# Nanobody variants against sulfur reduction protein DsrE

The target was sulfur reduction protein DsrE from the Terrabacteria group.

Target sequence: MDSQRVKIAFLIITDDVQRATPGLVMATRLKVNRGADVRVLFFGPGVKLASSGAIDEQLTAMREAGLVPTACTANADQYGVRAEIDSRPIERLAAGAEVAAYATEGYTVLSF

Starting nanobody, numbered sequentially: EVQLVESGGGVVQPGGSLRLSCAASGFTLSDYYMYWYRQAAGIERELIASITPSGRTLYVDSVKGRFTISRDNSENTMYLQMNSLRAEDTGLYYCARKPLPKRGGRVAKLYWGQGTLVTVSS

Co-folded model of the target and the binder:
């Protein structure tokens, strides 16, 4: 039954790599080890973190696991980091629509 | 040749301040991602602050409001101003360099300095 499938969305709002890293590692492990339906969204200050180079190892691990995180386009433009985000395995989108989709599609949302 | 040379470490009382310097040679510092890491005894090096080529800064929560990363492009030098120092700030402080990622997604290798020791004790 689909009700047993784990559906988790990880919202990375922090620009603190020490706070974000446990969430990013957990997201990857849930995808690989548990077959979970995992989403990762960077928004707000999390977009600055994703563009900083500080989590590139985790971005590579997510890509290798078949998990492509997303990032808020408006924040990328606000911070002037669109090119940095686009050079990484991250897809940009409208964060509001994405978060609304998590709610309607029954994801448990964890924020970091 | 590429070199990163840290300086400014020392012994300071809790509540005190230090300013660390990272003098770069062999490359233009503002073309790279630059970082400060610290390593307490028995612990792996941890990132504490970063500055991007465009000048954007990030900090871990434990140092926000107390530490400020900056650079002086005319001297090709990065700084870490450390205020309100605590015993837990004791450790070796390293600067590190990382190039911008290329298309194709390879993780770029960090280039490290030699470290400078900060001791916070009463």
């Amino acid at each position: 039954m689909d009700s047993q499938r784990v559906k988790i969305a990880f919202l990375i709002i922090t620009d603190d790599v020490q706070r974000a890293t446990p969430g990013l590692v957990m997201a990857t492990r849930l995808k690989v080890n548990r077959g979970a339906d995992v989403r990762v969204l960077f928004f707000g200050p999390g977009v600055k973190l994703a563009s900083s180079g500080a989590i590139d190892e985790q971005l590579t691990a997510m890509r290798e696991a078949g998990l492509v995180p997303t990032a808020c386009t408006a924040n990328a433009d606000q911070y002037g980091v669109r090119a940095e985000i686009d050079s990484r395995p991250i897809e940009r989108l409208a964060a509001g629509a994405e978060v609304a989709a998590y709610a309607t599609e029954g994801y448990t949302v964890l924020s970091f | 040749e590429v070199q990163l040379v840290e300086s400014g470490g020392g012994v300071v009382q809790p509540g005190g301040s230090l300013r660390l310097s990272c003098a770069a040679s062999g490359f233009t510092l503002s073309d790279y991602y630059m970082y400060w890491y610290r390593q307490a005894a028995g612990i792996e090096r941890e990132l504490i602050a970063s500055i991007t080529p465009s000048g954007r800064t990030l900090y871990v929560d434990s140092v926000k409001g107390r530490f400020t990363i900056s650079r002086d492009n005319s001297e090709n030098t990065m700084y870490l101003q450390m205020n309100s120092l605590r015993a837990e700030d004791t450790g070796l402080y390293y600067c590190a360099r990382k190039p911008l990622p290329k298309r194709g997604g390879r993780v770029a290798k960090l280039y490290w300095g030699q470290g400078t020791l900060v001791t916070v004790s009463s």

All structures and binding outcomes came from computed predictions, not measurements.

## L58→D and Y59→E

In the binder's CDR2, L58 lay against target D15, K48 and L49, while Y59 grazed target D15 and D16. With L58→D and Y59→E, the predicted grip loosened sharply. No reliable pose emerged, and the starting design remained the incumbent. Lost hydrophobic contact and added acid near target aspartates were plausible, inseparable causes.

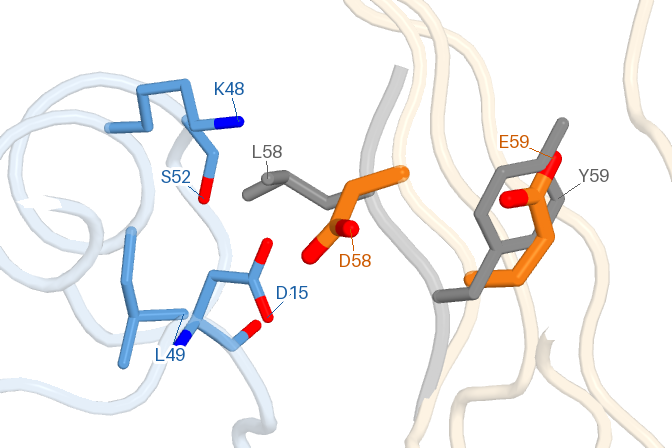
L58→D and Y59→E overlaid on the earlier pose near target D15, K48 and L49, with old side chains gray, new ones orange and target residues blue. In every panel, a dashed line is a polar contact in that particular model; the discussion ignores those that don't recur across predictions.

## R56→T

R56 in CDR2 hydrogen-bonded to the target's Y79 backbone and touched its V81. The R56→T candidate was predicted to bind far more tightly and became the incumbent. Threonine kept both contacts and added target K48. Binder Y33 settled against target E84 and R88, and binder S54 bonded to E84, although binder V60 left target Q18. The shorter side chain may have allowed closer seating.

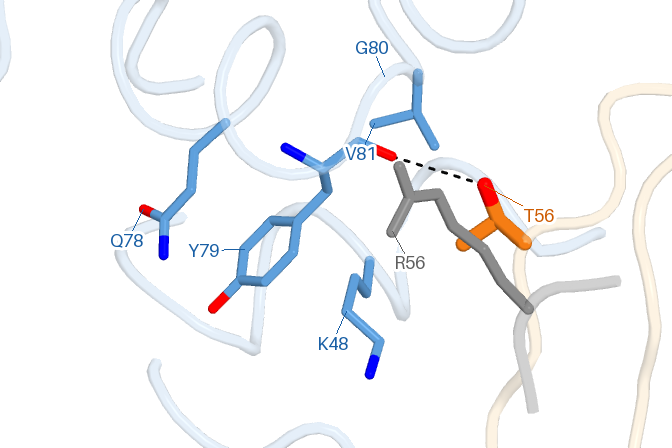
R56→T with target K48, Y79 and V81.

## Y35→N and T57→Q

Y35 in CDR1 hydrogen-bonded to the target's S52 backbone, and the backbone of CDR2's T57 to target K48. Once Y35→N and T57→Q were introduced, the modelled interaction weakened greatly. The candidate could not be placed confidently and was dropped. Asparagine may have been too short for tyrosine's bond, but neither mutation was isolated.

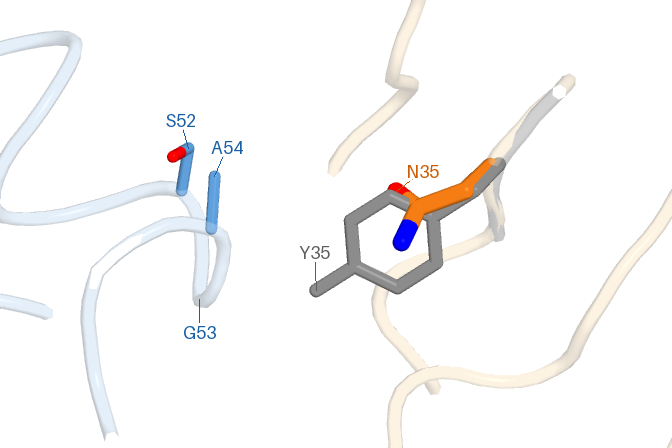
Y35→N overlaid on the earlier pose near target S52, G53 and A54.

## L110→P

L110 in CDR3 had no stable contact with the target. Our model estimated that L110→P diminished binding, and leucine stayed. Binder K98 lost its bonds to target G53 and D56, alongside smaller packing changes. Proline probably acted indirectly, distorting the base of the loop.

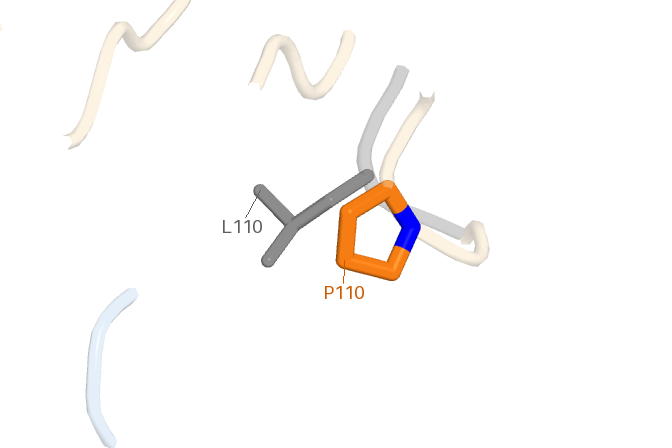
L110→P, with no target residue near enough to draw.

## S54→H

S54 in CDR2 hydrogen-bonded to target E84. Altering the binder by S54→H left its predicted grip about as it was, and serine was retained. Histidine made the same bond, suggesting that either polar side chain served.

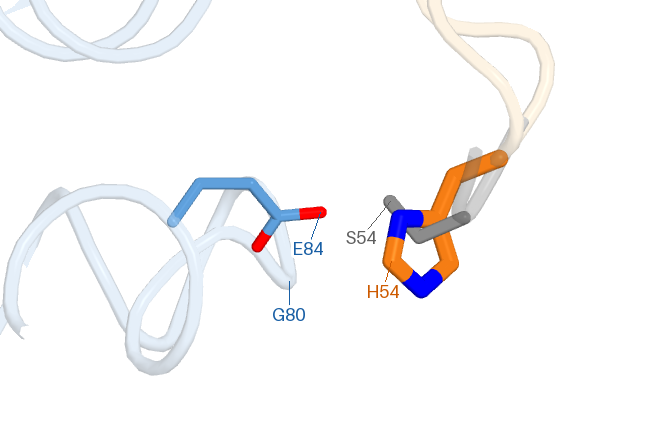
S54→H with target G80 and E84.

## V107→I

V107 in CDR3 rested on target D56, E57 and T60. The V107→I candidate was computed to bind on par with the incumbent and was not adopted. Isoleucine touched only target D56, and its extra carbon apparently offered no net benefit.

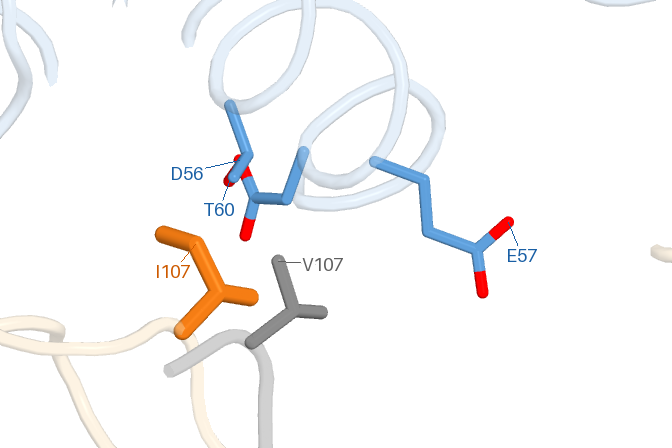
V107→I with target D56, E57 and T60.

## P101→R

P101 in CDR3 sat against target R88. Once P101→R was introduced, the predicted interaction weakened, so proline stayed. Arginine hydrogen-bonded to target T60 but approached the positive target R63. Repulsion and the loss of proline's packing likely outweighed the new bond.

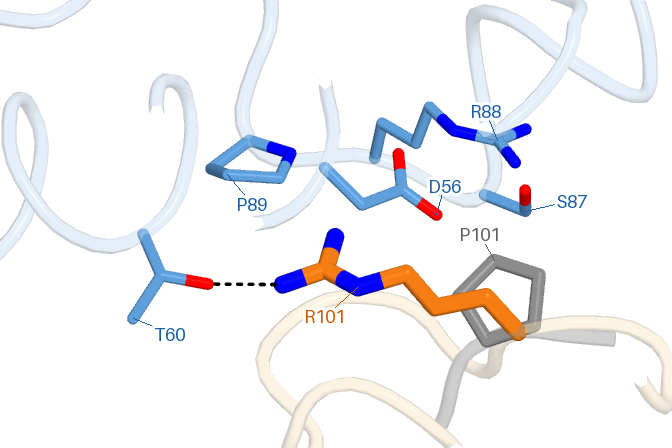
P101→R with target T60, S87 and R88.

## G105→E and V107→L

In CDR3, G105 skimmed target R63, and V107 contacted target D56, E57 and T60. Our model estimated that G105→E with V107→L boosted binding, and both were carried forward. Glutamate remained marginal to target R63, while leucine met target D56 and L59. The leucine-to-leucine contact offered a hydrophobic explanation, though neither mutation could be credited alone.

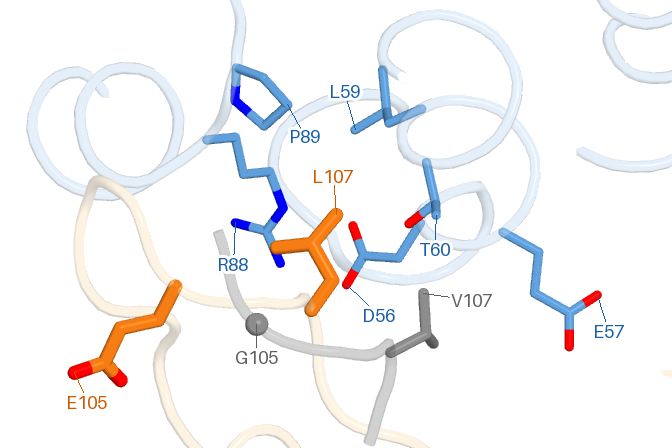
V107→L and G105→E with target D56, L59 and T60.

## L58→M and K102→L

Binder L58 contacted target D15, K48 and L49, and K102 in CDR3 brushed target S87. With L58→M and K102→L, the modelled grip loosened greatly, and both were discarded. Methionine kept those partners and added target S52, while binder L102 stayed peripheral. The contacts did not explain the loss.

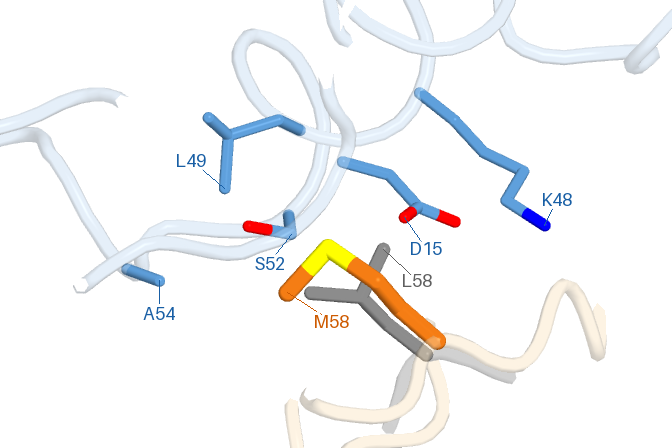
L58→M with target D15, K48, L49 and S52.

## P101→L

Binder P101 now lay against target S87 and R88. The P101→L candidate was predicted to bind far more loosely than the incumbent and was rejected. Leucine found no lasting contact, and binder Y33 and R103 lost hydrogen bonds to the target backbone at S51 and D86, respectively. Proline's rigid ring may have held CDR3 in shape.

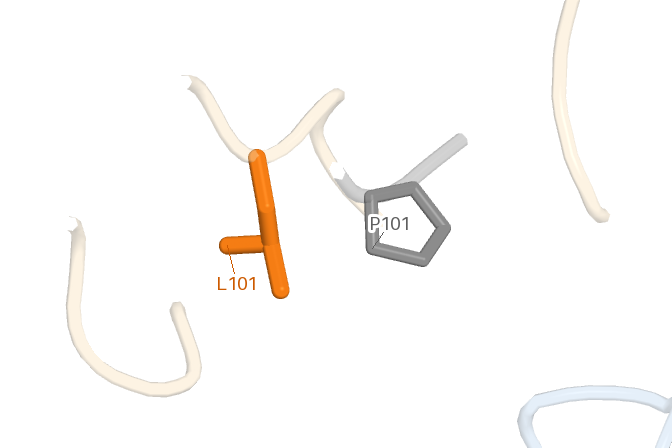
P101→L, with the old binder overlaid on the new pose and no target residue near enough to draw.

## L107→E

Binder L107 touched target D56 and L59. Once L107→E was introduced, the computed interaction weakened, and leucine was kept. Glutamate lay against the like-charged target E57, while binder P101 lost target S87 and binder R103 lost target D86. Repulsion from this acidic patch probably displaced the loop.

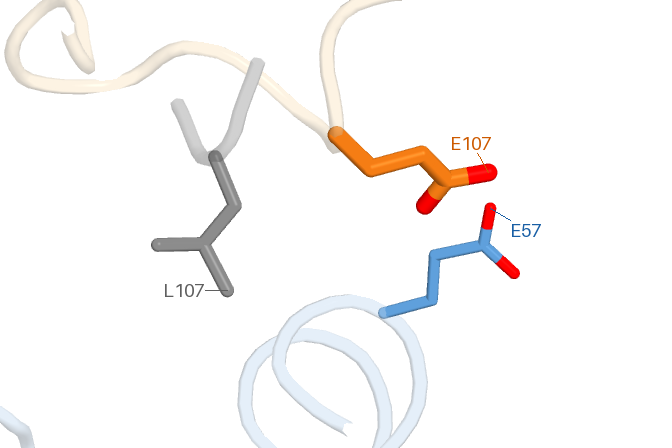
L107→E near target E57, with the old binder overlaid on the new pose.

## E105→K

Binder E105 made only glancing contact with target R63. Our model estimated that E105→K left binding essentially unchanged, and glutamate remained. Lysine was equally peripheral, so charge here appeared to matter little.

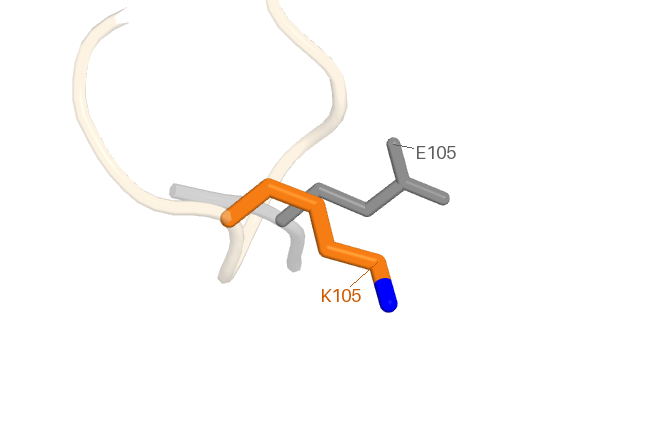
E105→K, with no target residue near enough to draw.

## L58→D

Binder L58 nestled against target D15, K48 and L49. Altered by L58→D alone, the binder had a much looser predicted grip and was set aside. No dependable pose was found. Aspartate likely removed nonpolar packing while placing negative charge beside target D15, a change sufficient for a large loss without Y59→E.

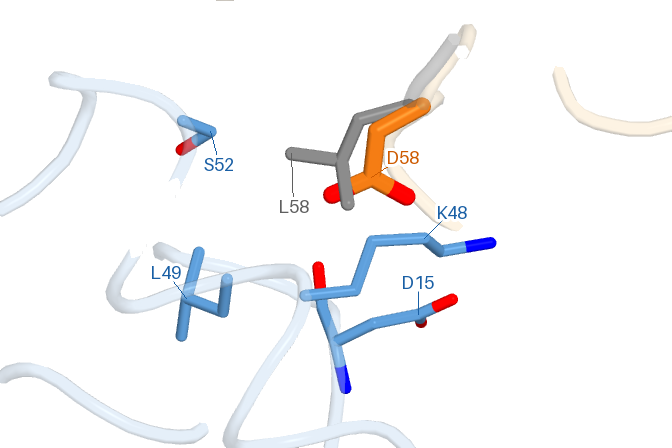
L58→D overlaid on the earlier pose near target D15, K48 and L49.

## Y35→S and L107→H

Binder Y35 bonded to the target's S52 backbone, and binder L107 met target D56 and L59. The candidate with Y35→S and L107→H was expected to bind far more loosely, and the incumbent stood. Its placement was uncertain. Serine's short reach, histidine's polarity or both could have been responsible.

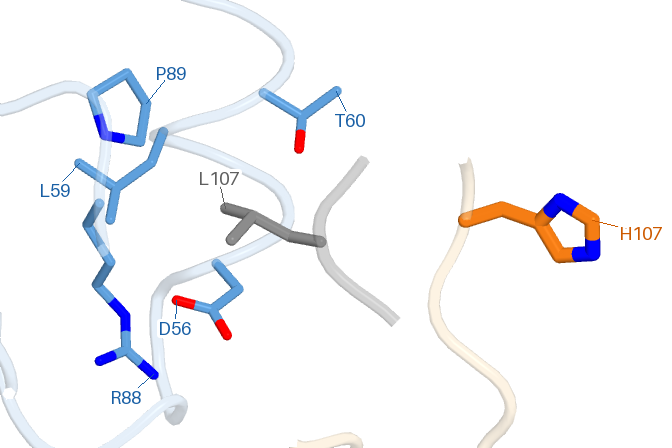
L107→H overlaid on the earlier pose near target D56, L59 and T60.

## Y35→H and P101→A

Binder Y35 engaged the target's S52 backbone, while binder P101 rested on target S87 and R88. Once Y35→H and P101→A were introduced, the predicted interaction weakened severely, and neither was kept. No trustworthy pose resulted. Losing proline had been costly before, so histidine's share of the loss was unclear.

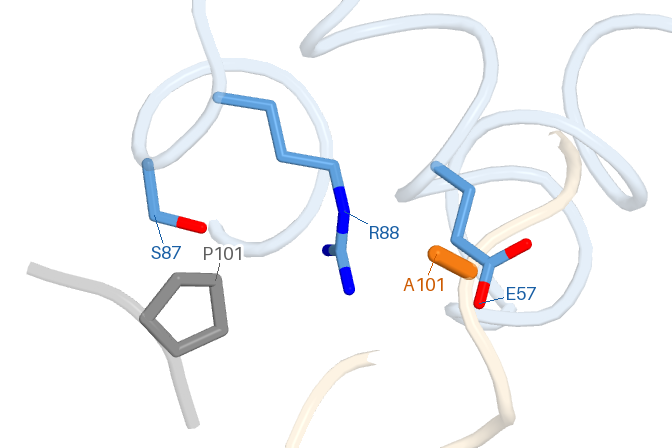
P101→A overlaid on the earlier pose near target E57, S87 and R88.

## S50→T

S50 in CDR2 scarcely reached target S52. Our model estimated that S50→T did not appreciably change binding, and serine stayed. Threonine was similarly marginal, although binder L58 gained contact with target S52. The extra methyl group seemed merely tolerated.

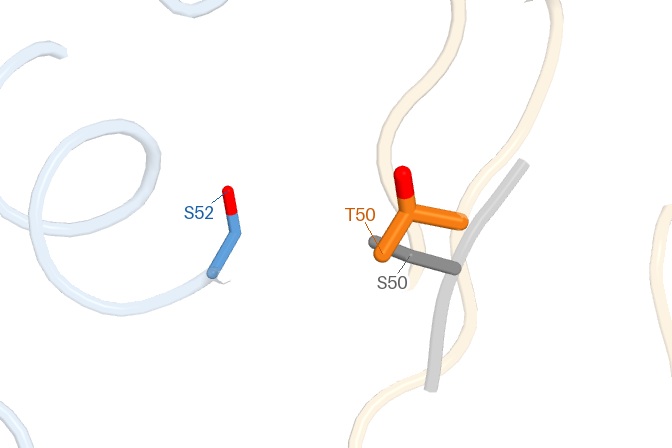
S50→T with target S52.

## L58→Y

Binder L58 occupied the site formed by target D15, K48 and L49. With L58→Y, the computed grip loosened drastically, and leucine was retained. The candidate had no reliable pose. Tyrosine was probably too bulky for a site that suited leucine.

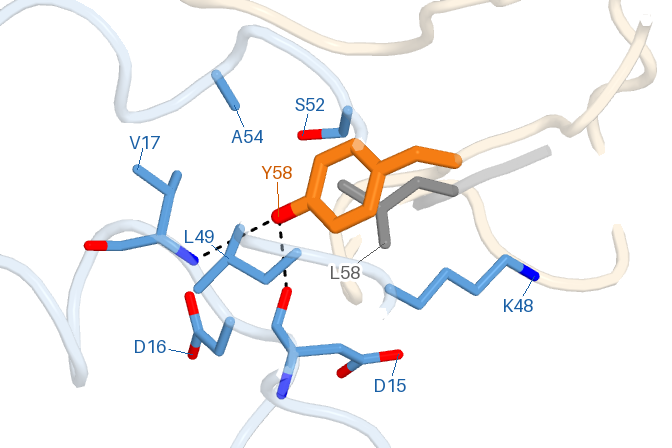
L58→Y with target D15, V17, K48 and L49.

## R106→D

R106 in CDR3 lightly touched target R63. The R106→D candidate was predicted to bind more loosely than the incumbent and was dropped. Aspartate also only grazed target R63, forming no salt bridge despite its opposite charge. The contacts left this result unexplained.

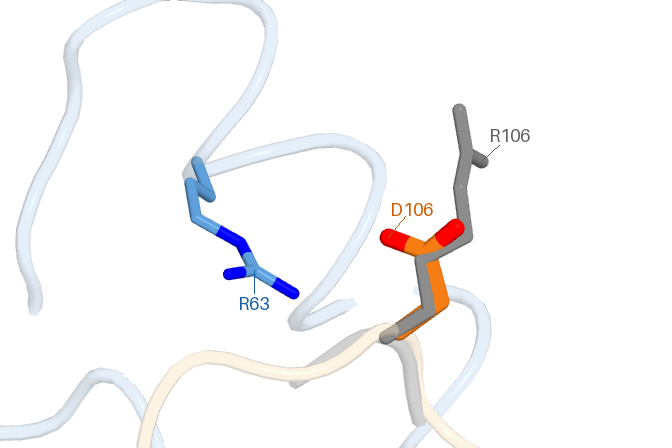
R106→D with target R63.

## L100→F

L100 in CDR3 only just reached target E84 and S87. Once L100→F was introduced, the modelled interaction strengthened, and the candidate became the incumbent. Phenylalanine lay against target A83 and E84, its larger ring apparently spanning the gap to that helix.

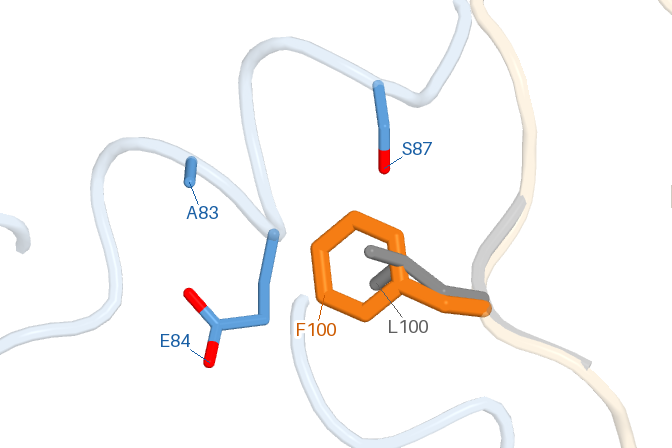
L100→F with target A83, E84 and S87.

## R56→T, L100→F, G105→E and V107→L together

The best design carried these four mutations and was predicted to bind far better than the start, with a confidently modelled interface.

Final sequence: EVQLVESGGGVVQPGGSLRLSCAASGFTLSDYYMYWYRQAAGIERELIASITPSGTTLYVDSVKGRFTISRDNSENTMYLQMNSLRAEDTGLYYCARKPFPKRGERLAKLYWGQGTLVTVSS

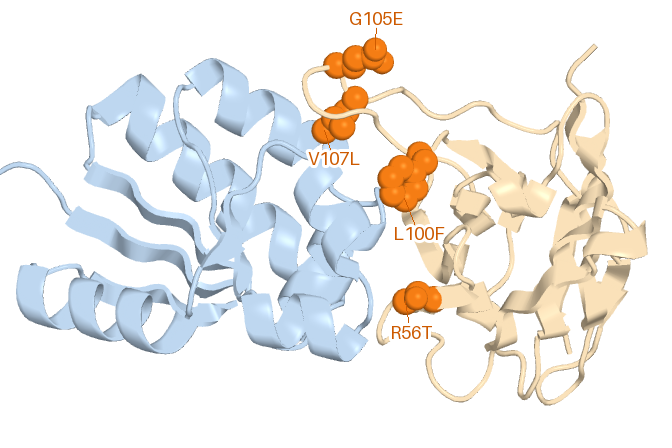
The final complex, with the target pale blue, the binder pale orange and side chains that differ from the start as orange spheres.

In the binder's CDR2, the predictions favored compact threonine at 56 against target K48, and leucine at 58 against target K48 and L49. In CDR3, they favored an aromatic ring at 100 on target A83 and E84, proline at 101 on target S87 and R88, and an aliphatic residue at 107, where leucine reached target L59.

Polar contacts completed the modelled interface. Binder Y33, Y35 and R103 hydrogen-bonded to the target backbone, and binder K64 and K98 formed salt bridges with target D15 and D56, respectively. Of these, only Y35 was varied, always unfavorably but never alone.

The predictions tolerated the substitutions tried at binder positions 50, 54 and 105. They disfavored aspartate or tyrosine at 58, replacement of P101, acidic residues at 106 or 107, and proline at 110.